The target is a bacterial response regulatory domain-containing protein.

Target sequence: MAKILIAEDEIDISFIVETVLVKTGYAVITAFDGETALAKALAEKPDLILLDIMMPKMDGFTVNSKLKENPETKDIKVLIMTAKGGMKGLFDLEKKYAVNGYMEKPFQVNMLLDKVKEVLEGKK

Starting nanobody, numbered sequentially along its chain: EVQLVESGGGLVQAGGSLRLSCAASGSTFDIYEMGWYRQAPGKQRVVVASIFDDGEIKYSNSVKGRFTISRDNAKNTVYLQMNSLKPEDTAVYYCWLVTQSITLYWGQGTQVTVSS

Predicted complex (target, then binder):
Amino acid sequence: MAKILIAEDEIDISFIVETVLVKTGYAVITAFDGETALAKALAEKPDLILLDIMMPKMDGFTVNSKLKENPETKDIKVLIMTAKGGMKGLFDLEKKYAVNGYMEKPFQVNMLLDKVKEVLEGKK
Amino acid sequence: EVQLVESGGGLVQAGGSLRLSCAASGSTFDIYEMGWYRQAPGKQRVVVASIFDDGEIKYSNSVKGRFTISRDNAKNTVYLQMNSLKPEDTAVYYCWLVTQSITLYWGQGTQVTVSS
């Protein structure tokens, strides 16, 4: 059973994503800021982190950078969630900090599930 | 816009039963999930039960075997049958609805009070 960390500061969005993923059969951990997300990623070693960019205390770019720089967490799959897709994939340009995928909010349940599956399976 | 209306709360003695209803009205949506959470005074909200569009049901461990969630698709209404009620079940119970487009709606809540 894959373990997914949701790093999202909007409680309603976190709740929805959690209920969808748990229903599908994933184990889920939640964090509501970047510092907590990083700490839980290290402690719990999830298979995937769903990572919002705009979070208090530590933004998602910084969280991803720290995950990639730590050997204990660098292999955690990262799927970016963002409300501000106007930056269009510019966020994927850096090979050292490459993420495994991204989703623009708002998204559909099937899009969330398909993307999570793709990232966990290592495709696309 | 979707509106959720709860009913059926009230005062009941320990060991008793209540049935909550939550009707969804307004613009029709593709419902993904409907459910109930509760919030006791001074406590965080906790999910009690939910039912998905495919008929799958989830319960929290604290209510398994005592509560039953069900849905009438024709009426877009979810029910919570609460049996063997305990004082620890005292809370405001809220209905919620999630759409296929990841939109969340909450009801206004209905008070359930279980006296010993």
């Amino acid at each position: 059973m894959a373990k997914i960390l949701i790093a999202e500061d909007e409680i309603d969005i976190s709740f929805i994503v959690e209920t969808v993923l748990v229903k599908t059969g994933y184990a889920v951990i939640t964090a509501f800021d970047g510092e907590t997300a990083l700490a839980k990623a290290l402690a719990e070693k999830p298979d995937l982190i769903l990572l919002d960019i705009m979070m208090p205390k530590m933004d998602g770019f910084t969280v991803n950078s720290k995950l990639k720089e730590n050997p204990e967490t660098k292999d955690i799959k990262v799927l970016i969630m963002t409300a501000k897709g106007g930056m269009k994939g510019l966020f994927d340009l850096e090979k050292k900090y490459a993420v495994n995928g991204y989703m623009e909010k708002p998204f559909q349940v099937n899009m969330l599930l398909d993307k999570v599956k793709e990232v966990l399976e290592g495709k696309k | 816009e979707v509106q959720l209306v709860e009913s059926g709360g009230g005062l009941v003695q320990a060991g008793g039963s209540l049935r909550l209803s939550c009707a969804a009205s307004g613009s029709t949506f593709d419902i993904y999930e409907m459910g109930w959470y509760r919030q006791a005074p001074g406590k965080q909200r906790v999910v009690v039960a939910s039912i998905f569009d495919d008929g799958e049901i989830k319960y929290s461990n604290s209510v398994k075997g005592r509560f039953t969630i069900s849905r009438d698709n024709a009426k877009n209404t979810v029910y919570l049958q609460m049996n063997s009620l305990k004082p620890e079940d005292t809370a405001v119970y809220y209905c919620w609805l999630v759409t296929q487009s990841i939109t969340l709606y909450w009801g206004q809540g209905t008070q359930v009070t279980v006296s010993s």

All structures and binding changes here are computed predictions, not measurements.

Trial 1. What happens when the binder's CDR3 loop receives I102R and L104P?

Result: The design ranks worse. Neither it nor the starting nanobody can be placed reliably on the target, so contacts cannot explain the drop. The start remains the running best.

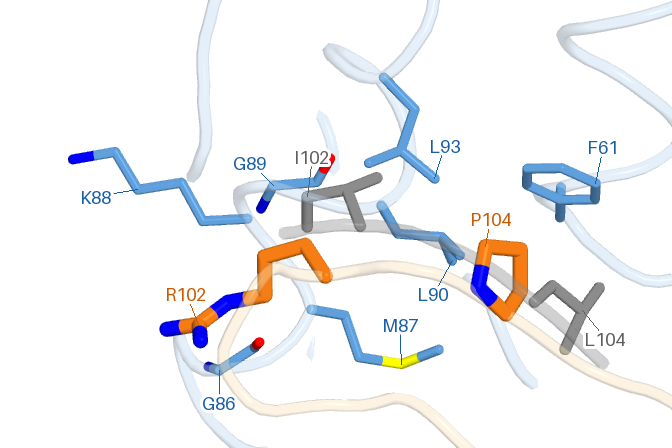
I102R and L104P near target M87, K88 and L90, with the old binder laid onto the new pose (old side chains gray, new ones orange, target residues blue). Each close-up shows one of several predicted models, with close polar atoms joined by dashes; the text counts only contacts that most of the models share.

Trial 2. How do Q100N and I102M, in the same loop, fare?

Result: Computed binding goes up sharply, and this becomes the running best. A credible complex now appears. N100 makes a backbone-to-backbone hydrogen bond with target V109, while M102 nestles against target I16, V17, F107, Q108 and V109. Flexible methionine plausibly suits this largely nonpolar patch between helix and loop, though this trial cannot separate the mutations.

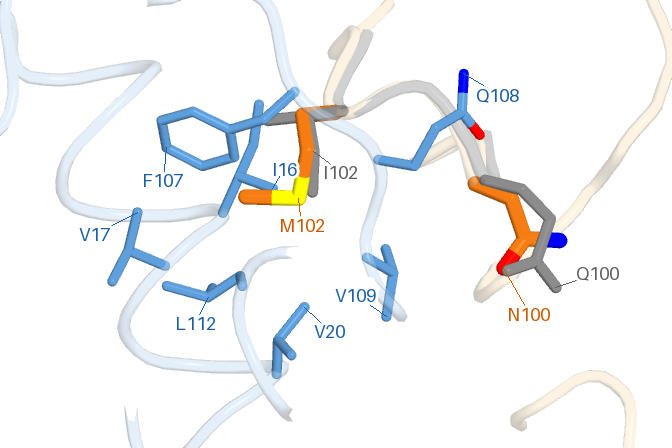
I102M and Q100N beside target I16, V17, F107, Q108 and V109.

Trial 3. What does E33A in CDR1 do?

Result: Predicted affinity increases, so A33 is kept. E33 hydrogen-bonds to target T19, whereas alanine makes no lasting contact, and binder F52 and W96 now rest against T19. Removing a charged group that is costly to bury may let these aromatic residues approach.

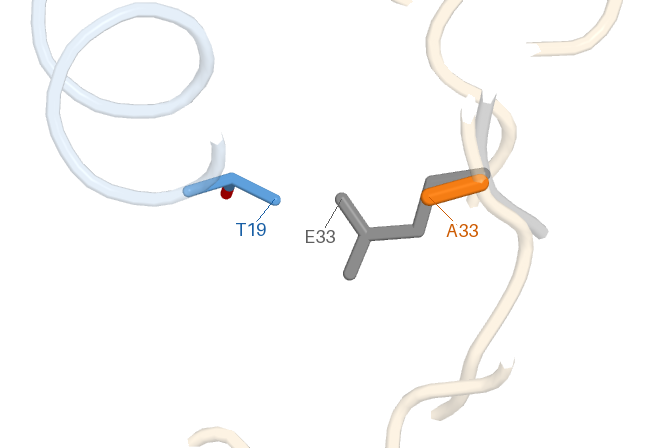
E33A with target T19.

Trial 4. How does CDR3 respond to M102P and T103R?

Result: The modelled interaction gets much weaker. Proline retains target I16 and F107 but gives up Q108 and V109, and binder N100 loses its hydrogen bond. Position 103 only grazes target I16 either way. The short, rigid proline may distort the loop.

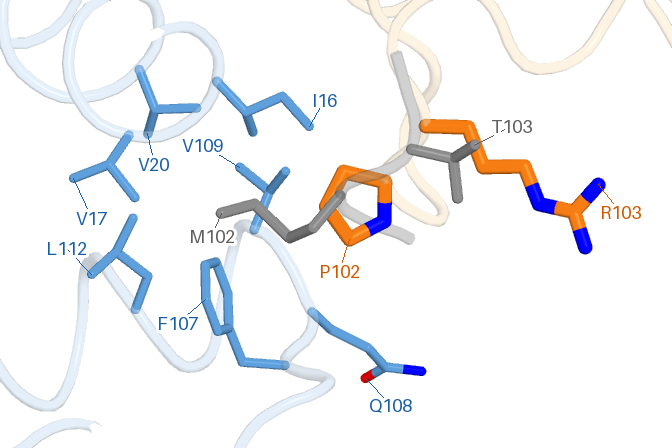
M102P and T103R near target I16, F107, Q108 and V109.

Trial 5. What follows from E56D in CDR2?

Result: The ranking is about the same, and the mutation is not adopted here. Both acids lie against target K23 and form a salt bridge with it, so either length seems adequate.

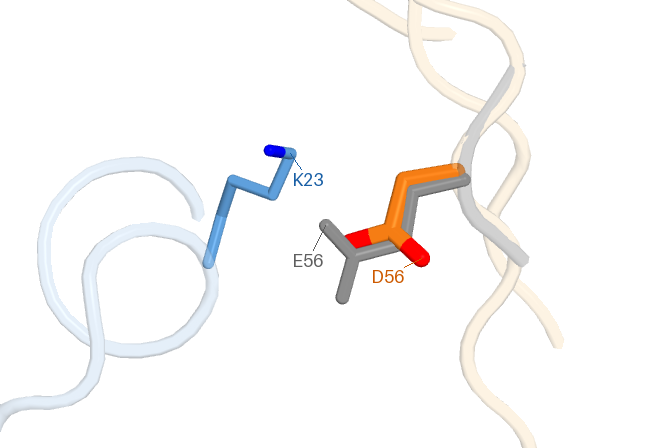
E56D with target K23.

Trial 6. What about K58L, also in CDR2?

Result: Computed binding holds steady, and K58 stays. Lysine lies against target K23, while leucine only brushes V22 and K23, suggesting that this contact contributes little.

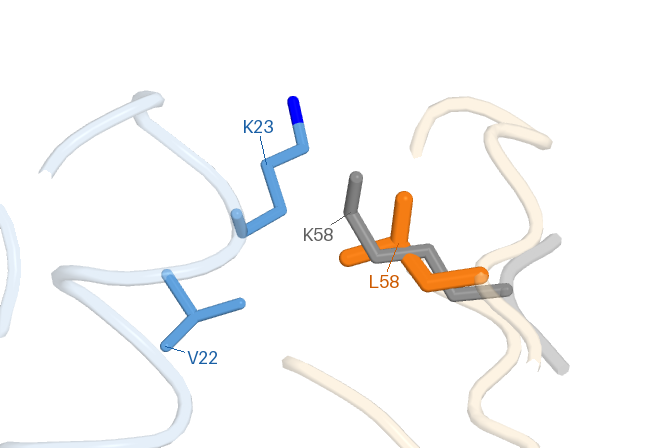
K58L beside target V22 and K23.

Trial 7. How do I31T, E56D, I57T and V98I perform together?

Result: The design ranks better, and all four mutations enter the running best. In CDR3, V98 touches only target I16, but the larger isoleucine also reaches F15 and T19, possibly covering the helix more fully. Binder W96 loses its contact with T19. D56 preserves the salt bridge, and positions 31 and 57 make no stable contact. The gain cannot be assigned to one mutation.

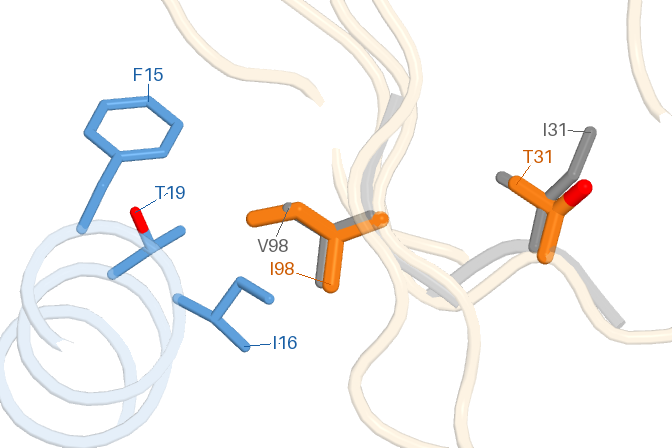
V98I and I31T, shown with target F15, I16 and T19.

Trial 8. What comes of Y32W, F52Y, S101G and M102F, spread over all three CDRs?

Result: Predicted affinity decreases greatly. W32 adds target T19 and K23 to the tyrosine's V20 and V109, while Y52 loses T19. F102 gains target V17 and L112 but drops Q108, and position 101 stays peripheral. The contacts do not explain so large a loss, although bulkier rings may fit poorly.

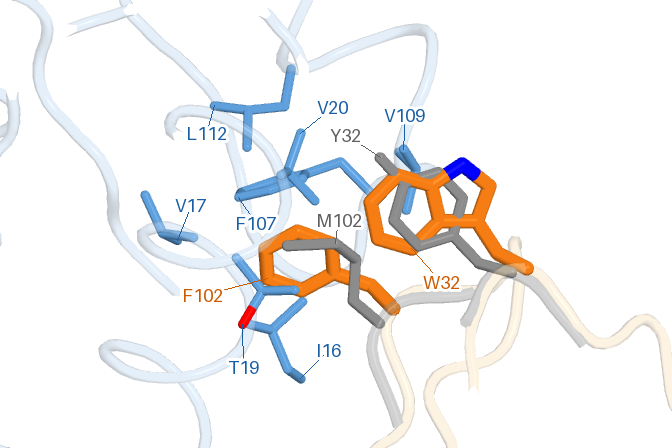
M102F and Y32W among target I16, V17, T19, V20, V109 and L112.

Trial 9. What is the effect of S101K and L104P in CDR3?

Result: This is expected to be a weaker binder. L104 covers target D12, F15 and I16, but proline misses F15 and may constrain the backbone. Position 101 still only skims the target loop, and a new contact between binder M102 and target V20 does not compensate.

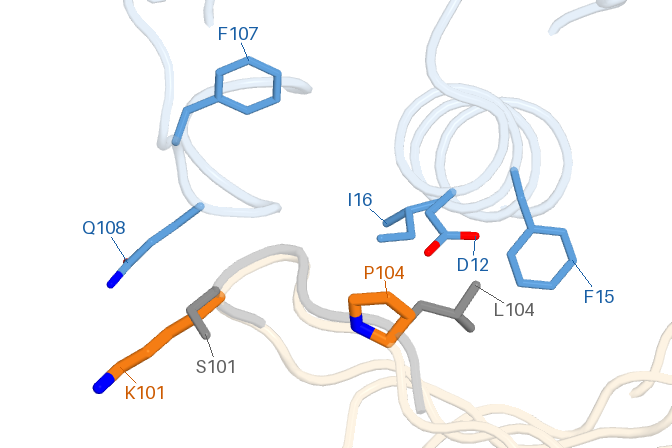
L104P and S101K with target D12, F15, I16, F107 and Q108.

Trial 10. Where do Y32I, F52I, I98L and T103D leave the design?

Result: It ranks far worse, with no dependable binding arrangement. In the running best, Y32 meets target V20 and V109, F52 meets T19 and K23, and I98 sits on the same helix. Reshaping all three may spoil the fit, though the added charge at 103 could also matter.

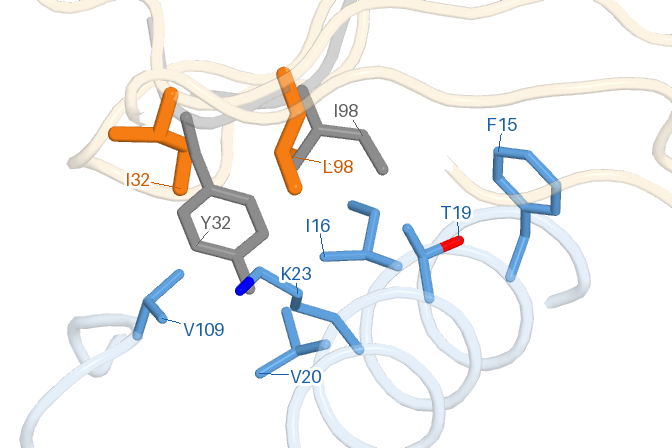
I98L and Y32I laid onto the earlier design's pose, near target F15, I16, T19, V20 and V109.

Trial 11. What happens with F52G, K58H, I98T and N100D?

Result: Computed binding goes down steeply, and the binder's position becomes uncertain. Glycine removes the ring that lies on target T19 and K23, and threonine puts a smaller, polar group where I98 meets target F15 and I16. Lost nonpolar packing is a possible cause.

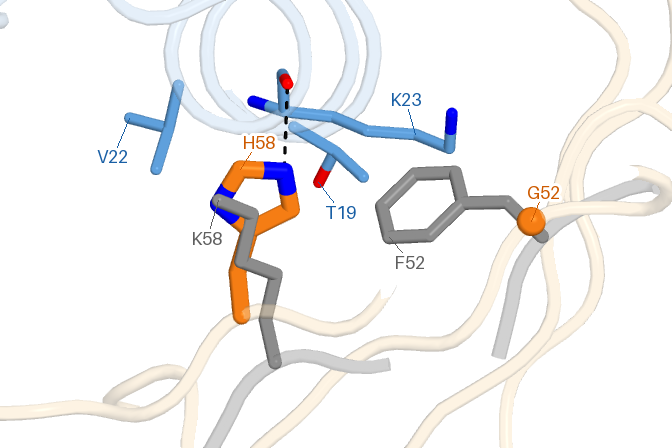
K58H and F52G with target T19, V22 and K23.

Trial 12. How do the adjacent mutations S101V, M102L, T103S and L104R turn out?

Result: The modelled interaction gets far weaker, and no trustworthy complex emerges. Arginine could in principle pair with target D12, but it replaces a leucine that also covers nonpolar F15 and I16. Branched leucine may also fit methionine's site poorly. Neither explanation is tested alone.

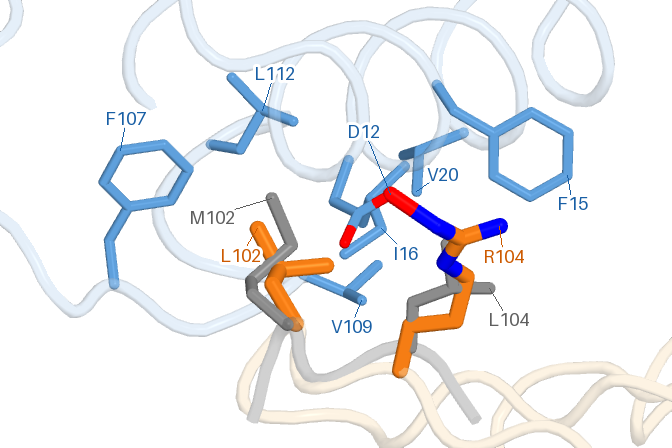
M102L and L104R near target D12, F15, I16, F107 and V109.

Trial 13. What do D56N, K58R, S101N and L104V do?

Result: Predicted affinity is essentially unchanged, and the running best stands. N56 loses the salt bridge to target K23, while R58 adds contact with target V22. N101 hydrogen-bonds to target Q108, and binder W106 to target D12. V104 keeps leucine's partners. Gains and losses may cancel, or each may be small.

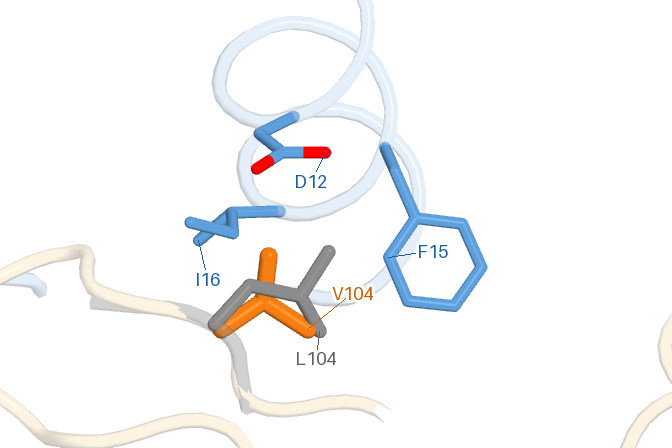
L104V beside target D12, F15 and I16.

Trial 14. What if N100Q restores the starting residue?

Result: The design ranks about the same, and N100 stays. The hydrogen bond to target V109 persists, as it uses backbone atoms. This suggests that I102M drives the gain in trial 2.

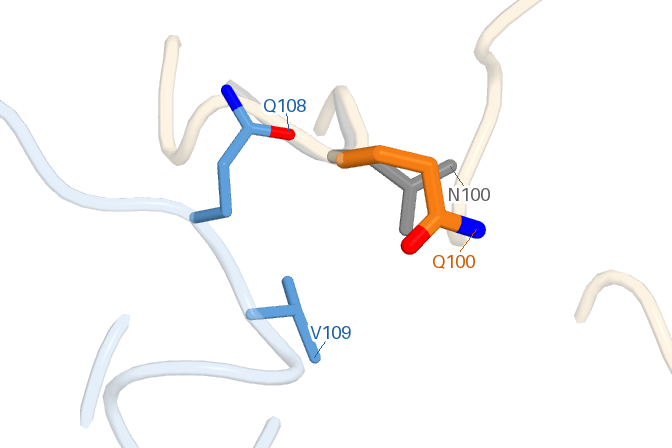
N100Q with target Q108 and V109.

Trial 15. How does L104F fare alone?

Result: Computed binding goes down. Phenylalanine touches target D12, F15 and I16 just as leucine does, so the contacts offer no explanation. A broad, flat ring may fit less comfortably than a compact aliphatic side chain.

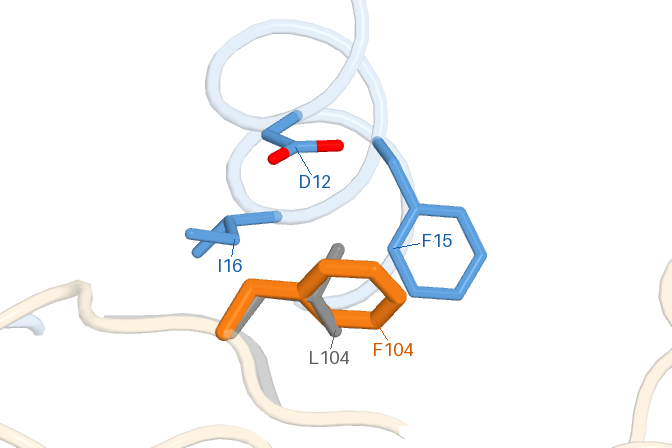
L104F with target D12, F15 and I16.

Trial 16. What follows from D54N in CDR2 with N100R in CDR3?

Result: Predicted affinity decreases. D54 forms a salt bridge with target K23, which neutral asparagine scarcely reaches, while R100 keeps the backbone bond to target V109. The lost charge pair is a plausible cause, but arginine may contribute.

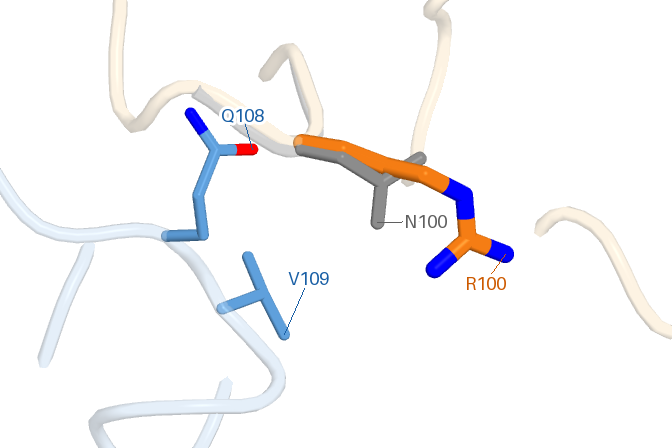
N100R beside target Q108 and V109.

Trial 17. What is the effect of Y32L with L104Y?

Result: This is expected to be a much weaker binder. L32 holds target V109 but loses V20, and binder M102 loses target Q108. Y104 keeps leucine's partners, as phenylalanine does. Reduced coverage at 32 may compound an awkward ring at 104.

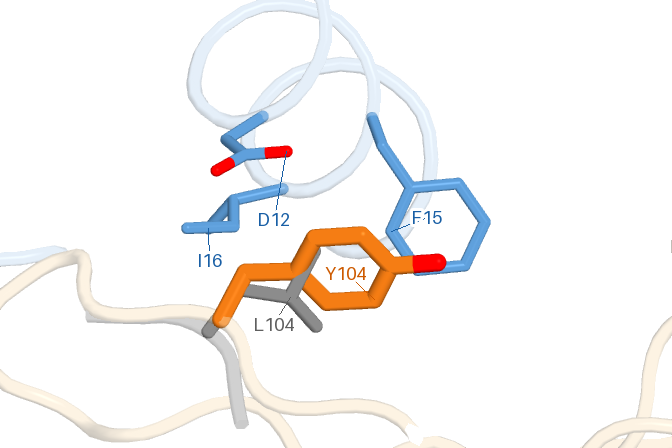
L104Y near target D12, F15 and I16.

Trial 18. How do Y32M, F52D, D54N and S101Y perform?

Result: The design ranks far worse and cannot be placed with confidence. It lacks the rings that cover target T19, V20, K23 and V109, as well as an acid that pairs with K23. These losses may add up, while the role of Y101 is unknown.

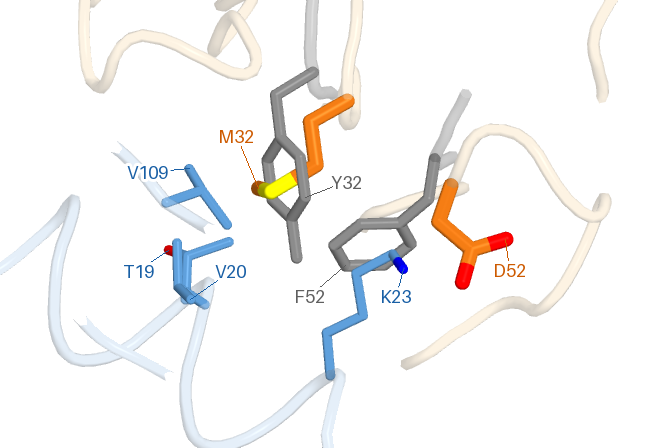
Y32M and F52D with target T19, V20, K23 and V109.

The overall best is the design from trial 7, carrying I31T, E33A, E56D, I57T, V98I, Q100N and I102M. It ranks far better than the start, and its interface is predicted with confidence.

Final sequence: EVQLVESGGGLVQAGGSLRLSCAASGSTFDTYAMGWYRQAPGKQRVVVASIFDDGDTKYSNSVKGRFTISRDNAKNTVYLQMNSLKPEDTAVYYCWLITNSMTLYWGQGTQVTVSS

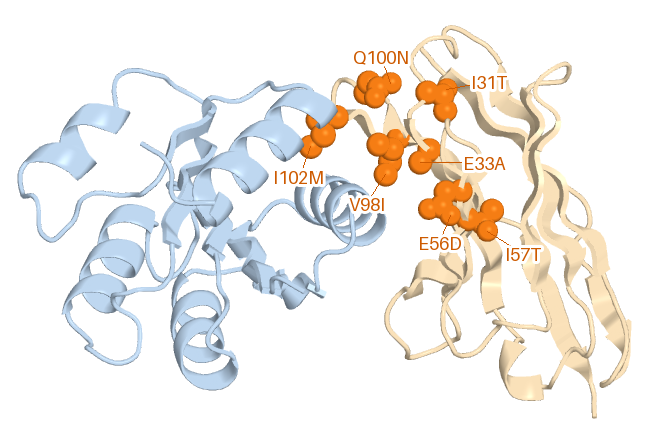
The whole final complex, with the target pale blue, the binder pale orange and side chains that differ from the start as orange spheres.

The predictions favor a binder that lays well-fitted nonpolar side chains along the target's D12 to K23 helix and against its F107 to V109 stretch. In the binder's CDR3, that means flexible methionine at 102, isoleucine at 98 and a compact aliphatic residue at 104, with W96 and framework V47 also covering target F15. Binder position 100 bonds to target V109 through its backbone and accepts asparagine or glutamine. In the other binder loops, the favored design has aromatic Y32 and F52, small, neutral A33, and acids at 54 and 56 facing target K23. The charges at 56 and 58 appear more dispensable than that at 54.

The predictions disfavor glutamate at 33 and aromatic rings at 104. On the less certain evidence of combined mutations, they also disfavor proline at 102 or 104, larger rings at 32 and 102, loss of the rings at 32 and 52, and polar or charged replacements at 98 and 104. Touching more of this target does not by itself improve predicted binding.